The target is calcium/calmodulin-dependent protein kinase type II from Ascaridoidea.

Target sequence: MACVGDDALTFCSIAAQKQEIVRVTQQLLDAISCKDYESYSKLCDPSMTCFEPEALGNLIEGMDFHKFYFDNNTAVRGPKIHTTLLNPNVHLMGDEGACIAYIRLTQFIDRNGEARSRQAQETRVWQKRNGRGWVCIHLHRTGAPSSVNTADCHQ

Starting minibinder sequence: GVYVEITPDEIKVFFDDDDRIFVLRFEEIVKITGDPDAEVRSAQVLDGYLLIFVKNKNGRIKAVPVKLN

This is the structural model for those sequences.
């Protein structure tokens, strides 16, 4: 199909779908930055799975691990954590699945009043749900841990 | 720092600058999870909590946060 034909409509639909995946990912990251667990959890499957440095190599299921970070992160002082989504790349898997990879830049003021910057690599798998839109079903995070305290808050 | 020891019966947390030892018995983990077949895979201390990674009877791993104070 030409640009106005079936192939052009398919290409435009694919680009729009990829932009939607970037948008919902940014929406999720904004919920984290605002410490808004309710908005965050609405974008996640209740059985969401996760690899995370602080999970010590375990594949974690469920939202309790994520809620812990919203409830117990007291490392920042003052205003909200600022999060930037860098270099997103979206892979569509039919009309109802997508995988996005990106660098997550987190900027905050630590408890000593100093500006800090952390980077993490994240891959998220999204699935379209009837009547709900897109939900995240899996996260793989490397680099900086979800806690912004420091790397030496562990043994 | 902090040292975590896991045995079949309990988890102990030792603090470098404190003679205090925090002890969590396996029976308490069963109470918290509601799963008598719970298997502790690992644990660490984060932000004043003991985070326990527990495998349930279905082979799935959940994080169980327990406040140290």
């Amino acid at each position: 199909m030409a640009c106005v034909g079936d192939d052009a409509l398919t290409f435009c639909s694919i680009a729009a779908q990829k932009q939607e995946i970037v948008r919902v990912t940014q929406q999720l990251l904004d919920a984290i930055s605002c410490k808004d667990y309710e908005s965050y959890s609405k974008l996640c499957d209740p059985s969401m799975t996760c690899f995370e440095p602080e999970a010590l190599g375990n594949l974690i299921e469920g939202m309790d691990f994520h809620k812990f970070y919203f409830d117990n992160n007291t490392a920042v002082r003052g205003p909200k954590i600022h999060t930037t989504l860098l270099n997103p790349n979206v892979h569509l898997m039919g009309d109802e699945g997508a995988c996005i990879a990106y660098i997550r830049l987190t900027q905050f003021i630590d408890r000593n009043g100093e500006a800090r910057s952390r980077q993490a690599q994240e891959t998220r798998v999204w699935q379209k749900r009837n009547g709900r839109g897109w939900v995240c079903i899996h996260l793989h995070r490397t680099g900086a841990p979800s806690s912004v305290n420091t790397a030496d808050c562990h043994q | 720092g902090v040292y975590v020891e896991i045995t079949p019966d309990e988890i102990k947390v030792f603090f470098d600058d404190d003679d205090r030892i925090f002890v969590l018995r396996f029976e308490e983990i069963v109470k918290i999870t509601g799963d008598p077949d719970a298997e502790v895979r690992s644990a660490q201390v984060l932000d004043g909590y003991l985070l326990i990674f527990v495998k349930n009877k279905n082979g799935r791993i959940k994080a169980v946060p327990v406040k140290l104070n």

All structures and binding effects described here come from computation, not measurement.

## Variant 1: positions 43 and 63

The binder takes p.Ala43Phe and p.Ala63Thr. Ala43 only grazes target Leu56, while Ala63 rests against target Phe65. The variant ranks far lower than the starting design, which remains the working design. No reliable binding pose emerges; either larger side chain might crowd the interface.

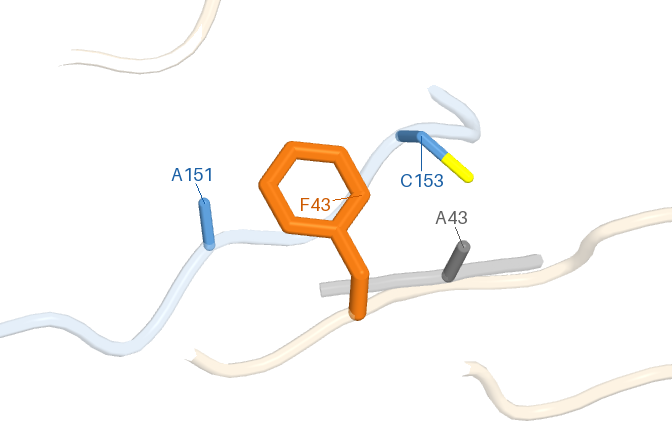
Binder p.Ala43Phe with target Ala151 and Cys153, showing the old side chain in gray, the new in orange and target residues in blue. In every panel, a dashed line is a polar contact in that particular model; the discussion ignores those that don't recur across predictions.

## Variant 2: positions 51, 62 and 65

Next come p.Leu51Ile, p.Lys62Gln and p.Pro65Leu. Binder Leu51 and Pro65 both lean on target Phe68, and Lys62 skims target Ile60, Glu61 and Gly62. This combination ranks lower and is dropped. Its placement is too uncertain to interpret, though reshaping the surface facing Phe68 could contribute.

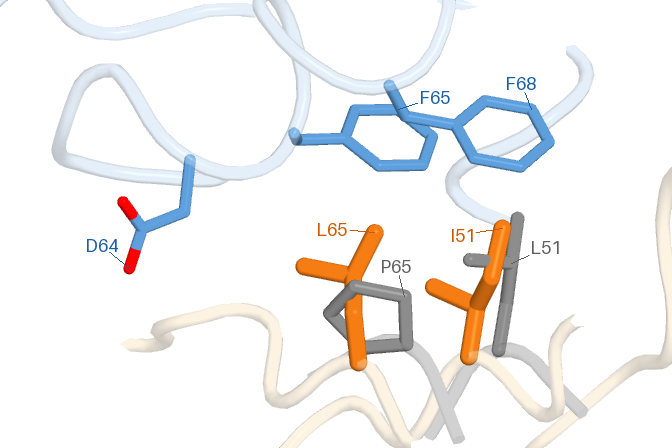
Binder p.Leu51Ile and p.Pro65Leu with target Asp64, Phe65 and Phe68.

## Variant 3: positions 46 and 47

The mutations are p.Leu46Glu and p.Asp47Phe. Binder Leu46 lies against target Glu54, Phe68 and Tyr69, and Asp47, in a loop, hydrogen-bonds to target Asn149. The pair ranks higher and becomes the working design.

Glu46 keeps the Phe68 contact, while Phe47 meets target Phe68, Tyr69 and Asn72. Target Tyr69 also gains a hydrogen bond from binder Gln44 and contact with Leu51, although binder Tyr49 loses its bond to Asn72. Covering the helix's aromatic face with another ring plausibly helps, but neither mutation is tested alone.

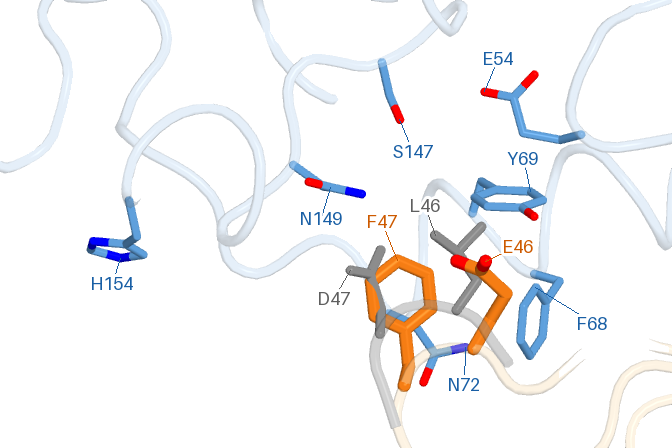
Binder p.Asp47Phe and p.Leu46Glu with target residues including Glu54, Phe68, Tyr69 and Asn72.

## Variant 4: positions 44 and 49

Here p.Gln44Ile accompanies p.Tyr49His. Binder Gln44 touches target Leu56 and hydrogen-bonds to Tyr69 and the Glu54 backbone; binder Tyr49 contacts target Phe68. The result ranks higher, so both mutations are kept.

Ile44 gives up the hydrogen bonds and nestles against Glu54 and Leu56, while His49 stays on Phe68. Binder Leu51 now reaches target Phe65, and binder Phe53 loses target Leu56 and Asn58. Nonpolar packing may serve position 44 better than polar bonds, though His49 could share the credit.

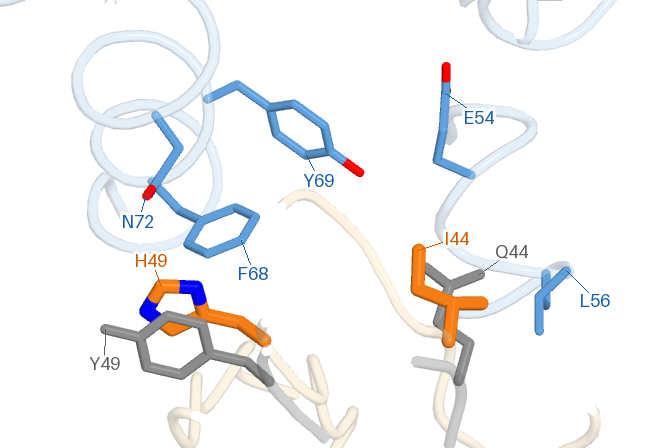
Binder p.Gln44Ile and p.Tyr49His with target Glu54, Leu56, Phe68, Tyr69 and Asn72.

## Variant 5: positions 46 and 63

This variant combines p.Glu46Tyr and p.Ala63Tyr. Binder Glu46 sits against target Phe68 and Tyr69, and Ala63 against target Phe65. It ranks much lower and is set aside. The model cannot place it dependably. Enlarging Ala63 has again accompanied a steep fall, suggesting little room there, but always alongside another mutation.

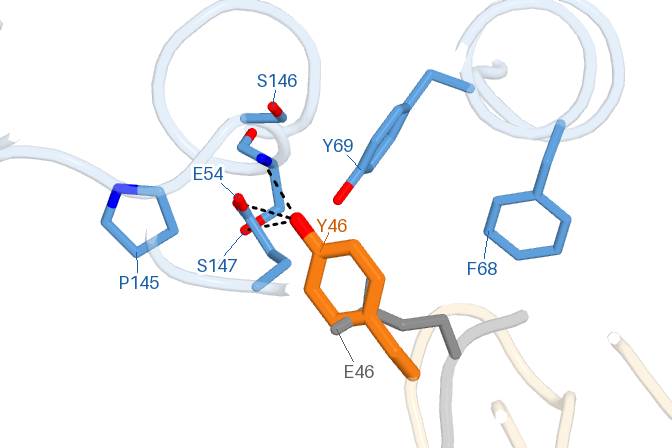
Binder p.Glu46Tyr with target residues including Glu54, Phe68 and Tyr69.

## Variant 6: positions 60 and 61

The changes are p.Arg60His and p.Ile61Leu. Binder Arg60 forms a salt bridge with target Glu61; Ile61 touches target Asn58 and pairs backbone to backbone with Glu61. Ranking lower, the variant is discarded.

His60 still hydrogen-bonds to Glu61, and Leu61 keeps its contacts while adding a backbone bond to target Leu59. The likeliest cost is the salt bridge, since histidine is mostly uncharged at neutral pH.

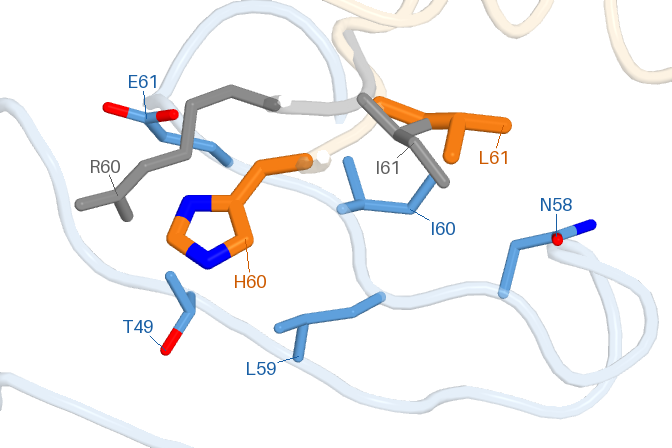
Binder p.Ile61Leu and p.Arg60His with target residues including Asn58, Leu59 and Glu61.

## Variant 7: position 42

On its own, p.Ser42Gly removes a binder hydroxyl that hydrogen-bonds to target Asn58. The variant ranks higher and takes over as the working design. Gly42 makes no persistent target contact, but binder Phe53 regains target Leu56. Clearing the side chain probably lets the neighboring surfaces settle together, outweighing the lost bond.

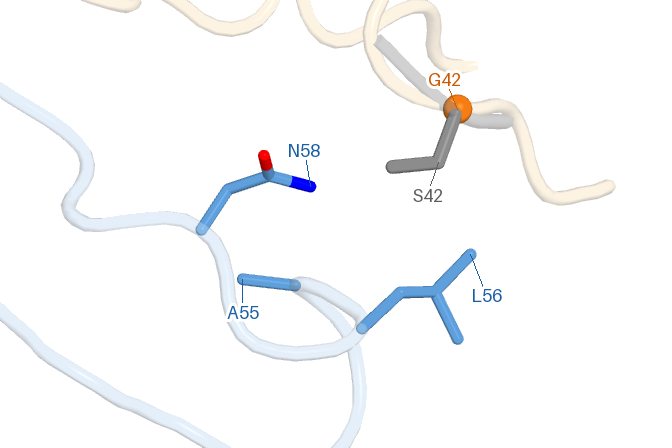
Binder p.Ser42Gly with target Ala55, Leu56 and Asn58.

## Variant 8: position 42

With p.Gly42Leu, a branched side chain replaces a binder glycine that has no lasting target contact. The design ranks far lower, and glycine stays. Leu42 reaches target Ala55 and Leu56, but binder Ile44 and Phe53 both lose Leu56, and Ile61 loses target Asn58. Leucine seems to act as a wedge, consistent with glycine also outranking serine.

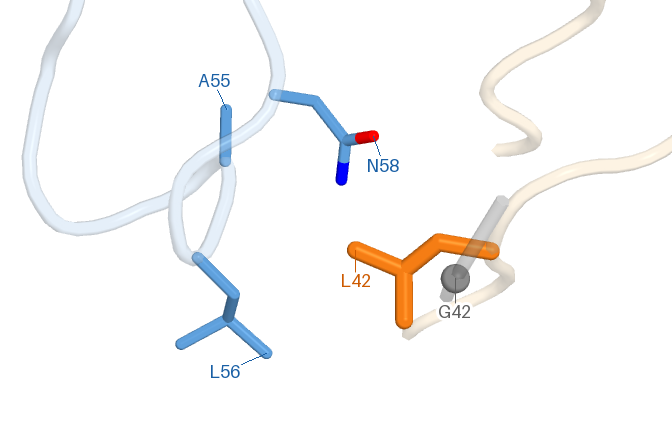
Binder p.Gly42Leu with target Ala55, Leu56 and Asn58.

## Variant 9: positions 46 and 53

Now p.Glu46Phe joins p.Phe53His. Binder Glu46 contacts target Phe68 and Tyr69, hydrogen-bonding to the latter. Binder Phe53 sits among target Glu54, Ala55, Leu56, Ile60 and Phe65. Together the mutations rank far lower, and neither is retained.

Phe46 adds contacts with target Glu54 and Cys153 but cannot hydrogen-bond to Tyr69. His53 bonds to Asn58 and the backbone of Glu54 and Ala55, yet loses Phe65. Burying a polar ring in this largely hydrophobic pocket may cost more than those bonds repay.

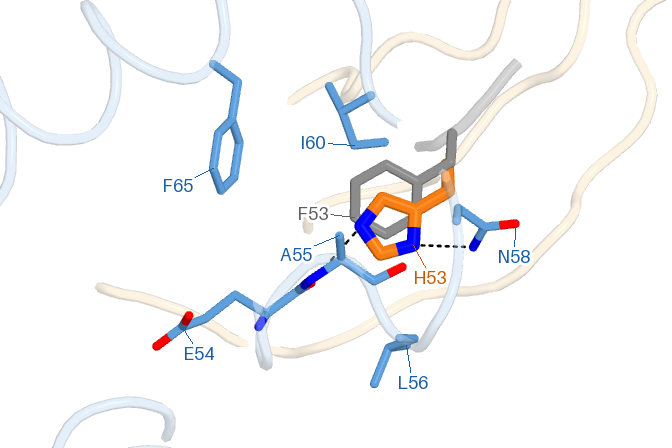
Binder p.Phe53His with target residues including Ala55, Leu56, Asn58, Ile60 and Phe65.

## Variant 10: position 41

The lone mutation p.Arg41Lys alters a binder residue that just brushes target Asn58. The ranking is essentially unchanged, and Arg41 stays. Lysine keeps both the charge and the glancing contact, so the interface probably registers little difference.

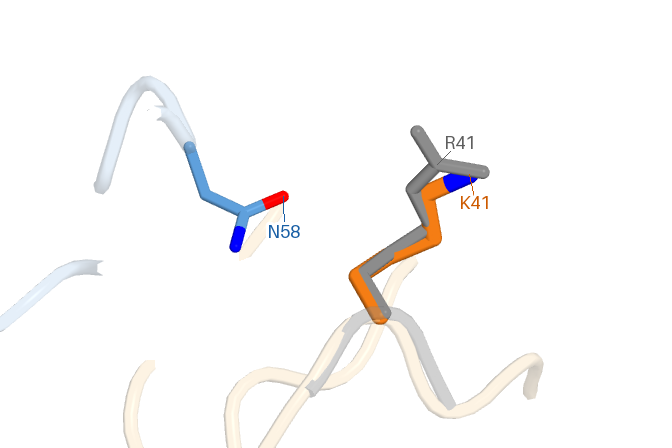
Binder p.Arg41Lys with target Asn58.

## Variant 11: positions 44, 47 and 61

This set comprises p.Ile44Val, p.Phe47Tyr and p.Ile61Gly. Binder Ile44 touches target Glu54 and Leu56; Phe47 covers target Phe68, Tyr69, Asn72 and Asn73; and Ile61 meets target Asn58 and Ile60 while backbone-bonding to Glu61. The variant ranks lower and goes no further.

Tyr47 preserves the ring's contacts, but Val44 loses Glu54, Gly61 retains only the backbone bond, and binder Phe53 loses Ile60. Thinner packing at the shortened positions is the likely explanation.

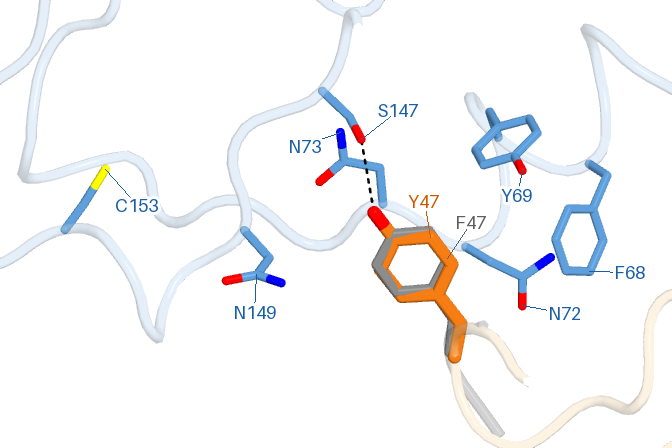
Binder p.Phe47Tyr with target residues including Phe68, Tyr69, Asn72 and Asn73.

## Variant 12: positions 46, 47 and 53

The binder receives p.Glu46Asp, p.Phe47Leu and p.Phe53Met. Glu46 and Phe47 both engage target Phe68 and Tyr69, with Phe47 extending to Asn72 and Asn73, while Phe53 occupies the pocket between target Leu56 and Phe65. These changes rank lower, leaving the working design as it is.

Asp46 hydrogen-bonds to target Tyr69 and Ser147, but loses Phe68 and lies near the similarly charged Glu54. Leu47 keeps the same partners, whereas Met53 trades target Glu54 and Phe65 for Asn58. Charge repulsion and lost aromatic packing could both contribute.

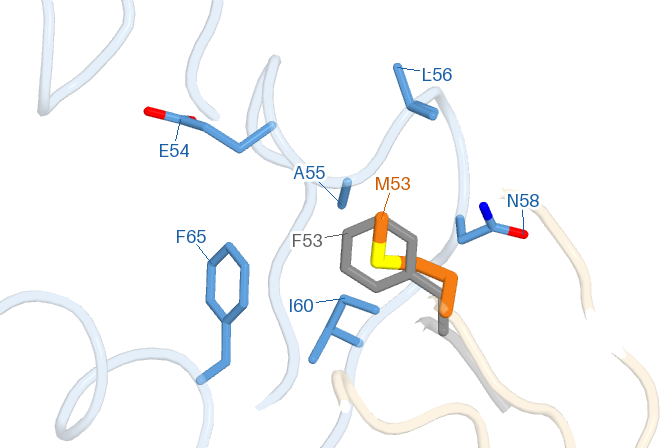
Binder p.Phe53Met with target residues including Ala55, Leu56, Ile60 and Phe65.

## Variant 13: positions 61 and 64

Here p.Ile61Val is paired with p.Val64Leu. Binder Ile61 contacts target Asn58, Ile60 and the Glu61 backbone; Val64 has no regular target partner. The variant ranks about level and is not adopted. Val61 preserves those interactions and Leu64 adds none, suggesting that a smaller branched side chain suffices at 61.

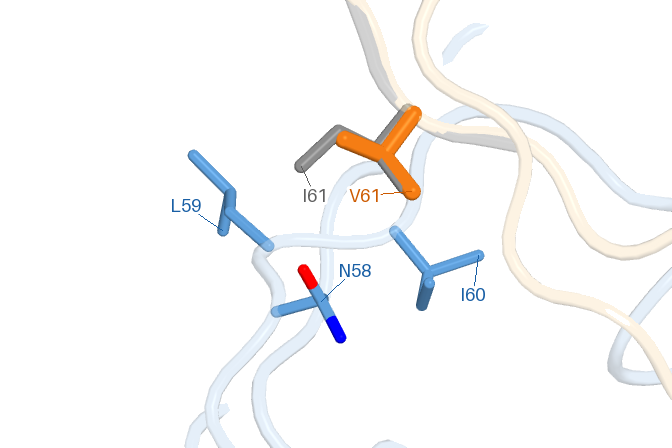
Binder p.Ile61Val with target Asn58, Leu59 and Ile60.

## Variant 14: positions 43, 51 and 53

The mutations are p.Ala43Ser, p.Leu51Met and p.Phe53Met. Binder Ala43 grazes target Leu56, Leu51 spans target Phe65, Phe68 and Tyr69, and Phe53 fills the pocket beside Phe65. The combination ranks much lower and is abandoned.

Ser43 remains marginal, Met51 keeps only Phe68, and Met53 holds target Ala55, Leu56 and Ile60 but loses Glu54 and Phe65. With neither methionine reaching Phe65, the hydrophobic center of the interface probably loosens.

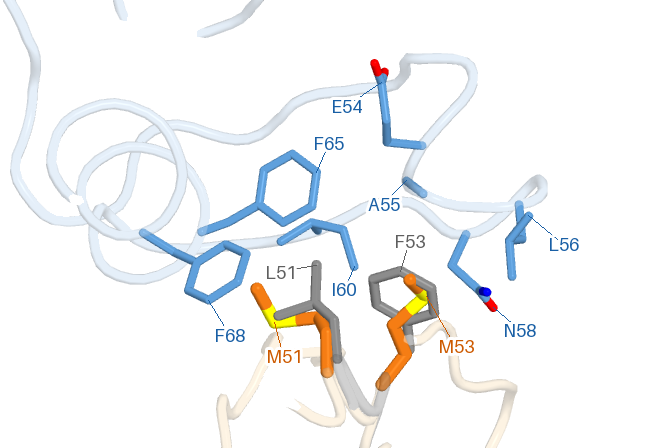
Binder p.Phe53Met and p.Leu51Met with target residues including Leu56, Ile60, Phe65 and Phe68.

## Variant 15: positions 10, 62 and 65

This variant carries p.Glu10Ser, p.Lys62Arg and p.Pro65Ile. Binder Glu10 makes no consistent target contact, Lys62 skims target Ile60 and Glu61, and Pro65 rests on target Phe68. It ranks higher, and all three mutations enter the working design.

Ser10 stays clear of the target. Arg62 forms a salt bridge with Glu61, and Ile65 contacts target Asp64 as well as Phe68. The added charge pairing and broader packing may both help, though their shares cannot be separated.

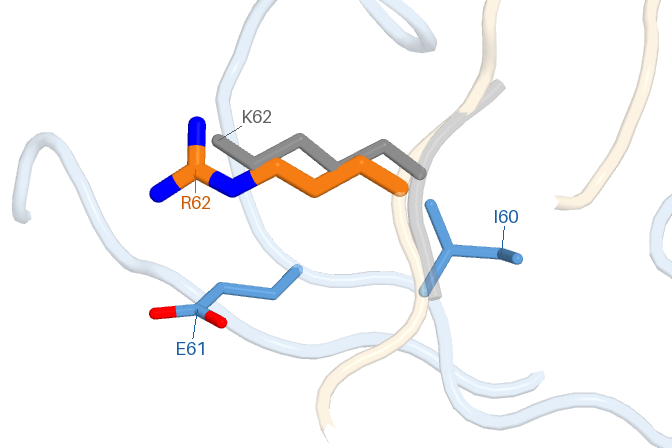
Binder p.Lys62Arg with target Ile60 and Glu61.

## Variant 16: positions 12 and 41

The swaps are p.Lys12Arg and p.Arg41Lys. Binder Lys12 has no stable target contact, and Arg41 brushes target Asn58. The ranking hardly moves, so neither is kept. Both new residues remain peripheral and positively charged; binder Glu46 picks up target Phe68, without evident benefit.

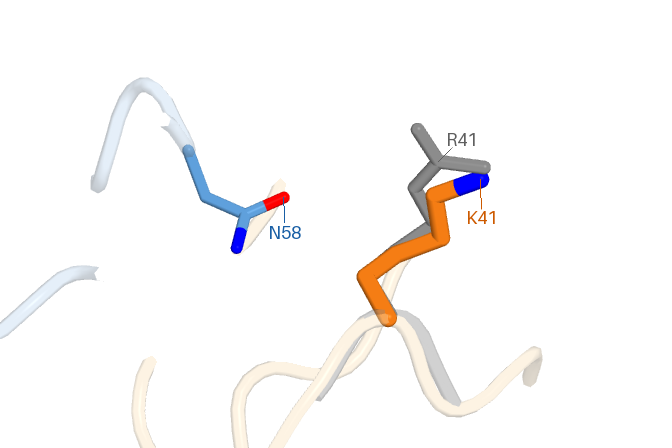
Binder p.Arg41Lys with target Asn58.

## Variant 17: positions 25, 34 and 41

Here p.Arg25Ser and p.Gly34Asn accompany p.Arg41Lys. Binder Arg25 and Gly34 do not consistently touch the target, and Arg41 only skirts target Asn58. The variant ranks much the same and is not carried forward. Ser25 and Asn34 find no partners and Lys41 stays marginal, which probably explains the lack of effect.

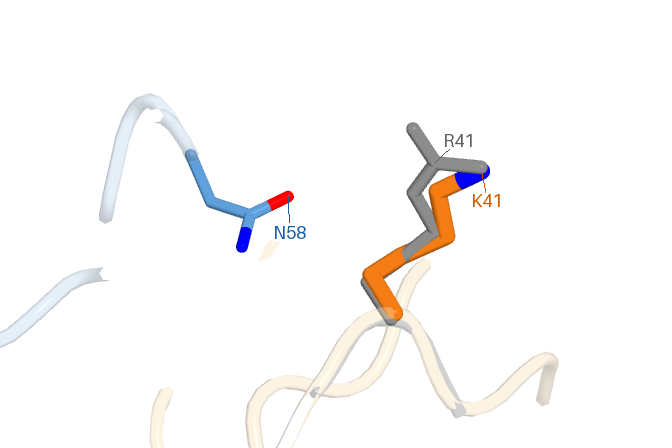
Binder p.Arg41Lys with target Asn58.

## The final design

The best design is variant 15, which ranks far higher than the start and has a confidently predicted interface. It carries p.Glu10Ser, p.Ser42Gly, p.Gln44Ile, p.Leu46Glu, p.Asp47Phe, p.Tyr49His, p.Lys62Arg and p.Pro65Ile.

Final sequence: GVYVEITPDSIKVFFDDDDRIFVLRFEEIVKITGDPDAEVRGAIVEFGHLLIFVKNKNGRIRAVIVKLN

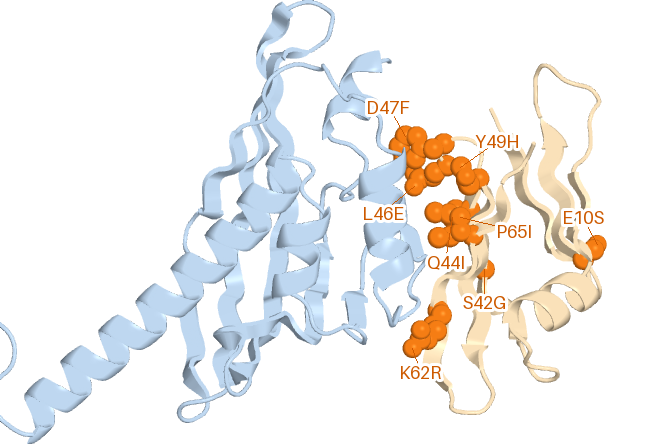
The final complex, with the target pale blue, the binder pale orange and side chains that differ from the start as orange spheres.

## What this target wants

The predictions favor a largely nonpolar binder sheet covering target Leu56, Ile60, Phe65, Phe68 and Tyr69. Binder Phe53 and Leu51 form the center, flanked by Ile44 and a branched residue, isoleucine or valine, at 61. Phe47, His49 and Ile65 surround target Phe68. At the edges, the favored arrangement has Glu46 hydrogen-bonding to target Tyr69, despite nearby Glu54, and binder Arg60 and Arg62 pairing with target Glu61, which also bonds to the backbone of binder position 61.

The clearest predicted preference is for glycine at binder position 42, where added bulk appears to displace neighboring contacts. Evidence from combined mutations also argues against enlarging Ala63, replacing Leu51 or Phe53, shortening Ile44, removing the side chain at 61 or the charge at 60, and putting an aromatic residue or aspartate at 46.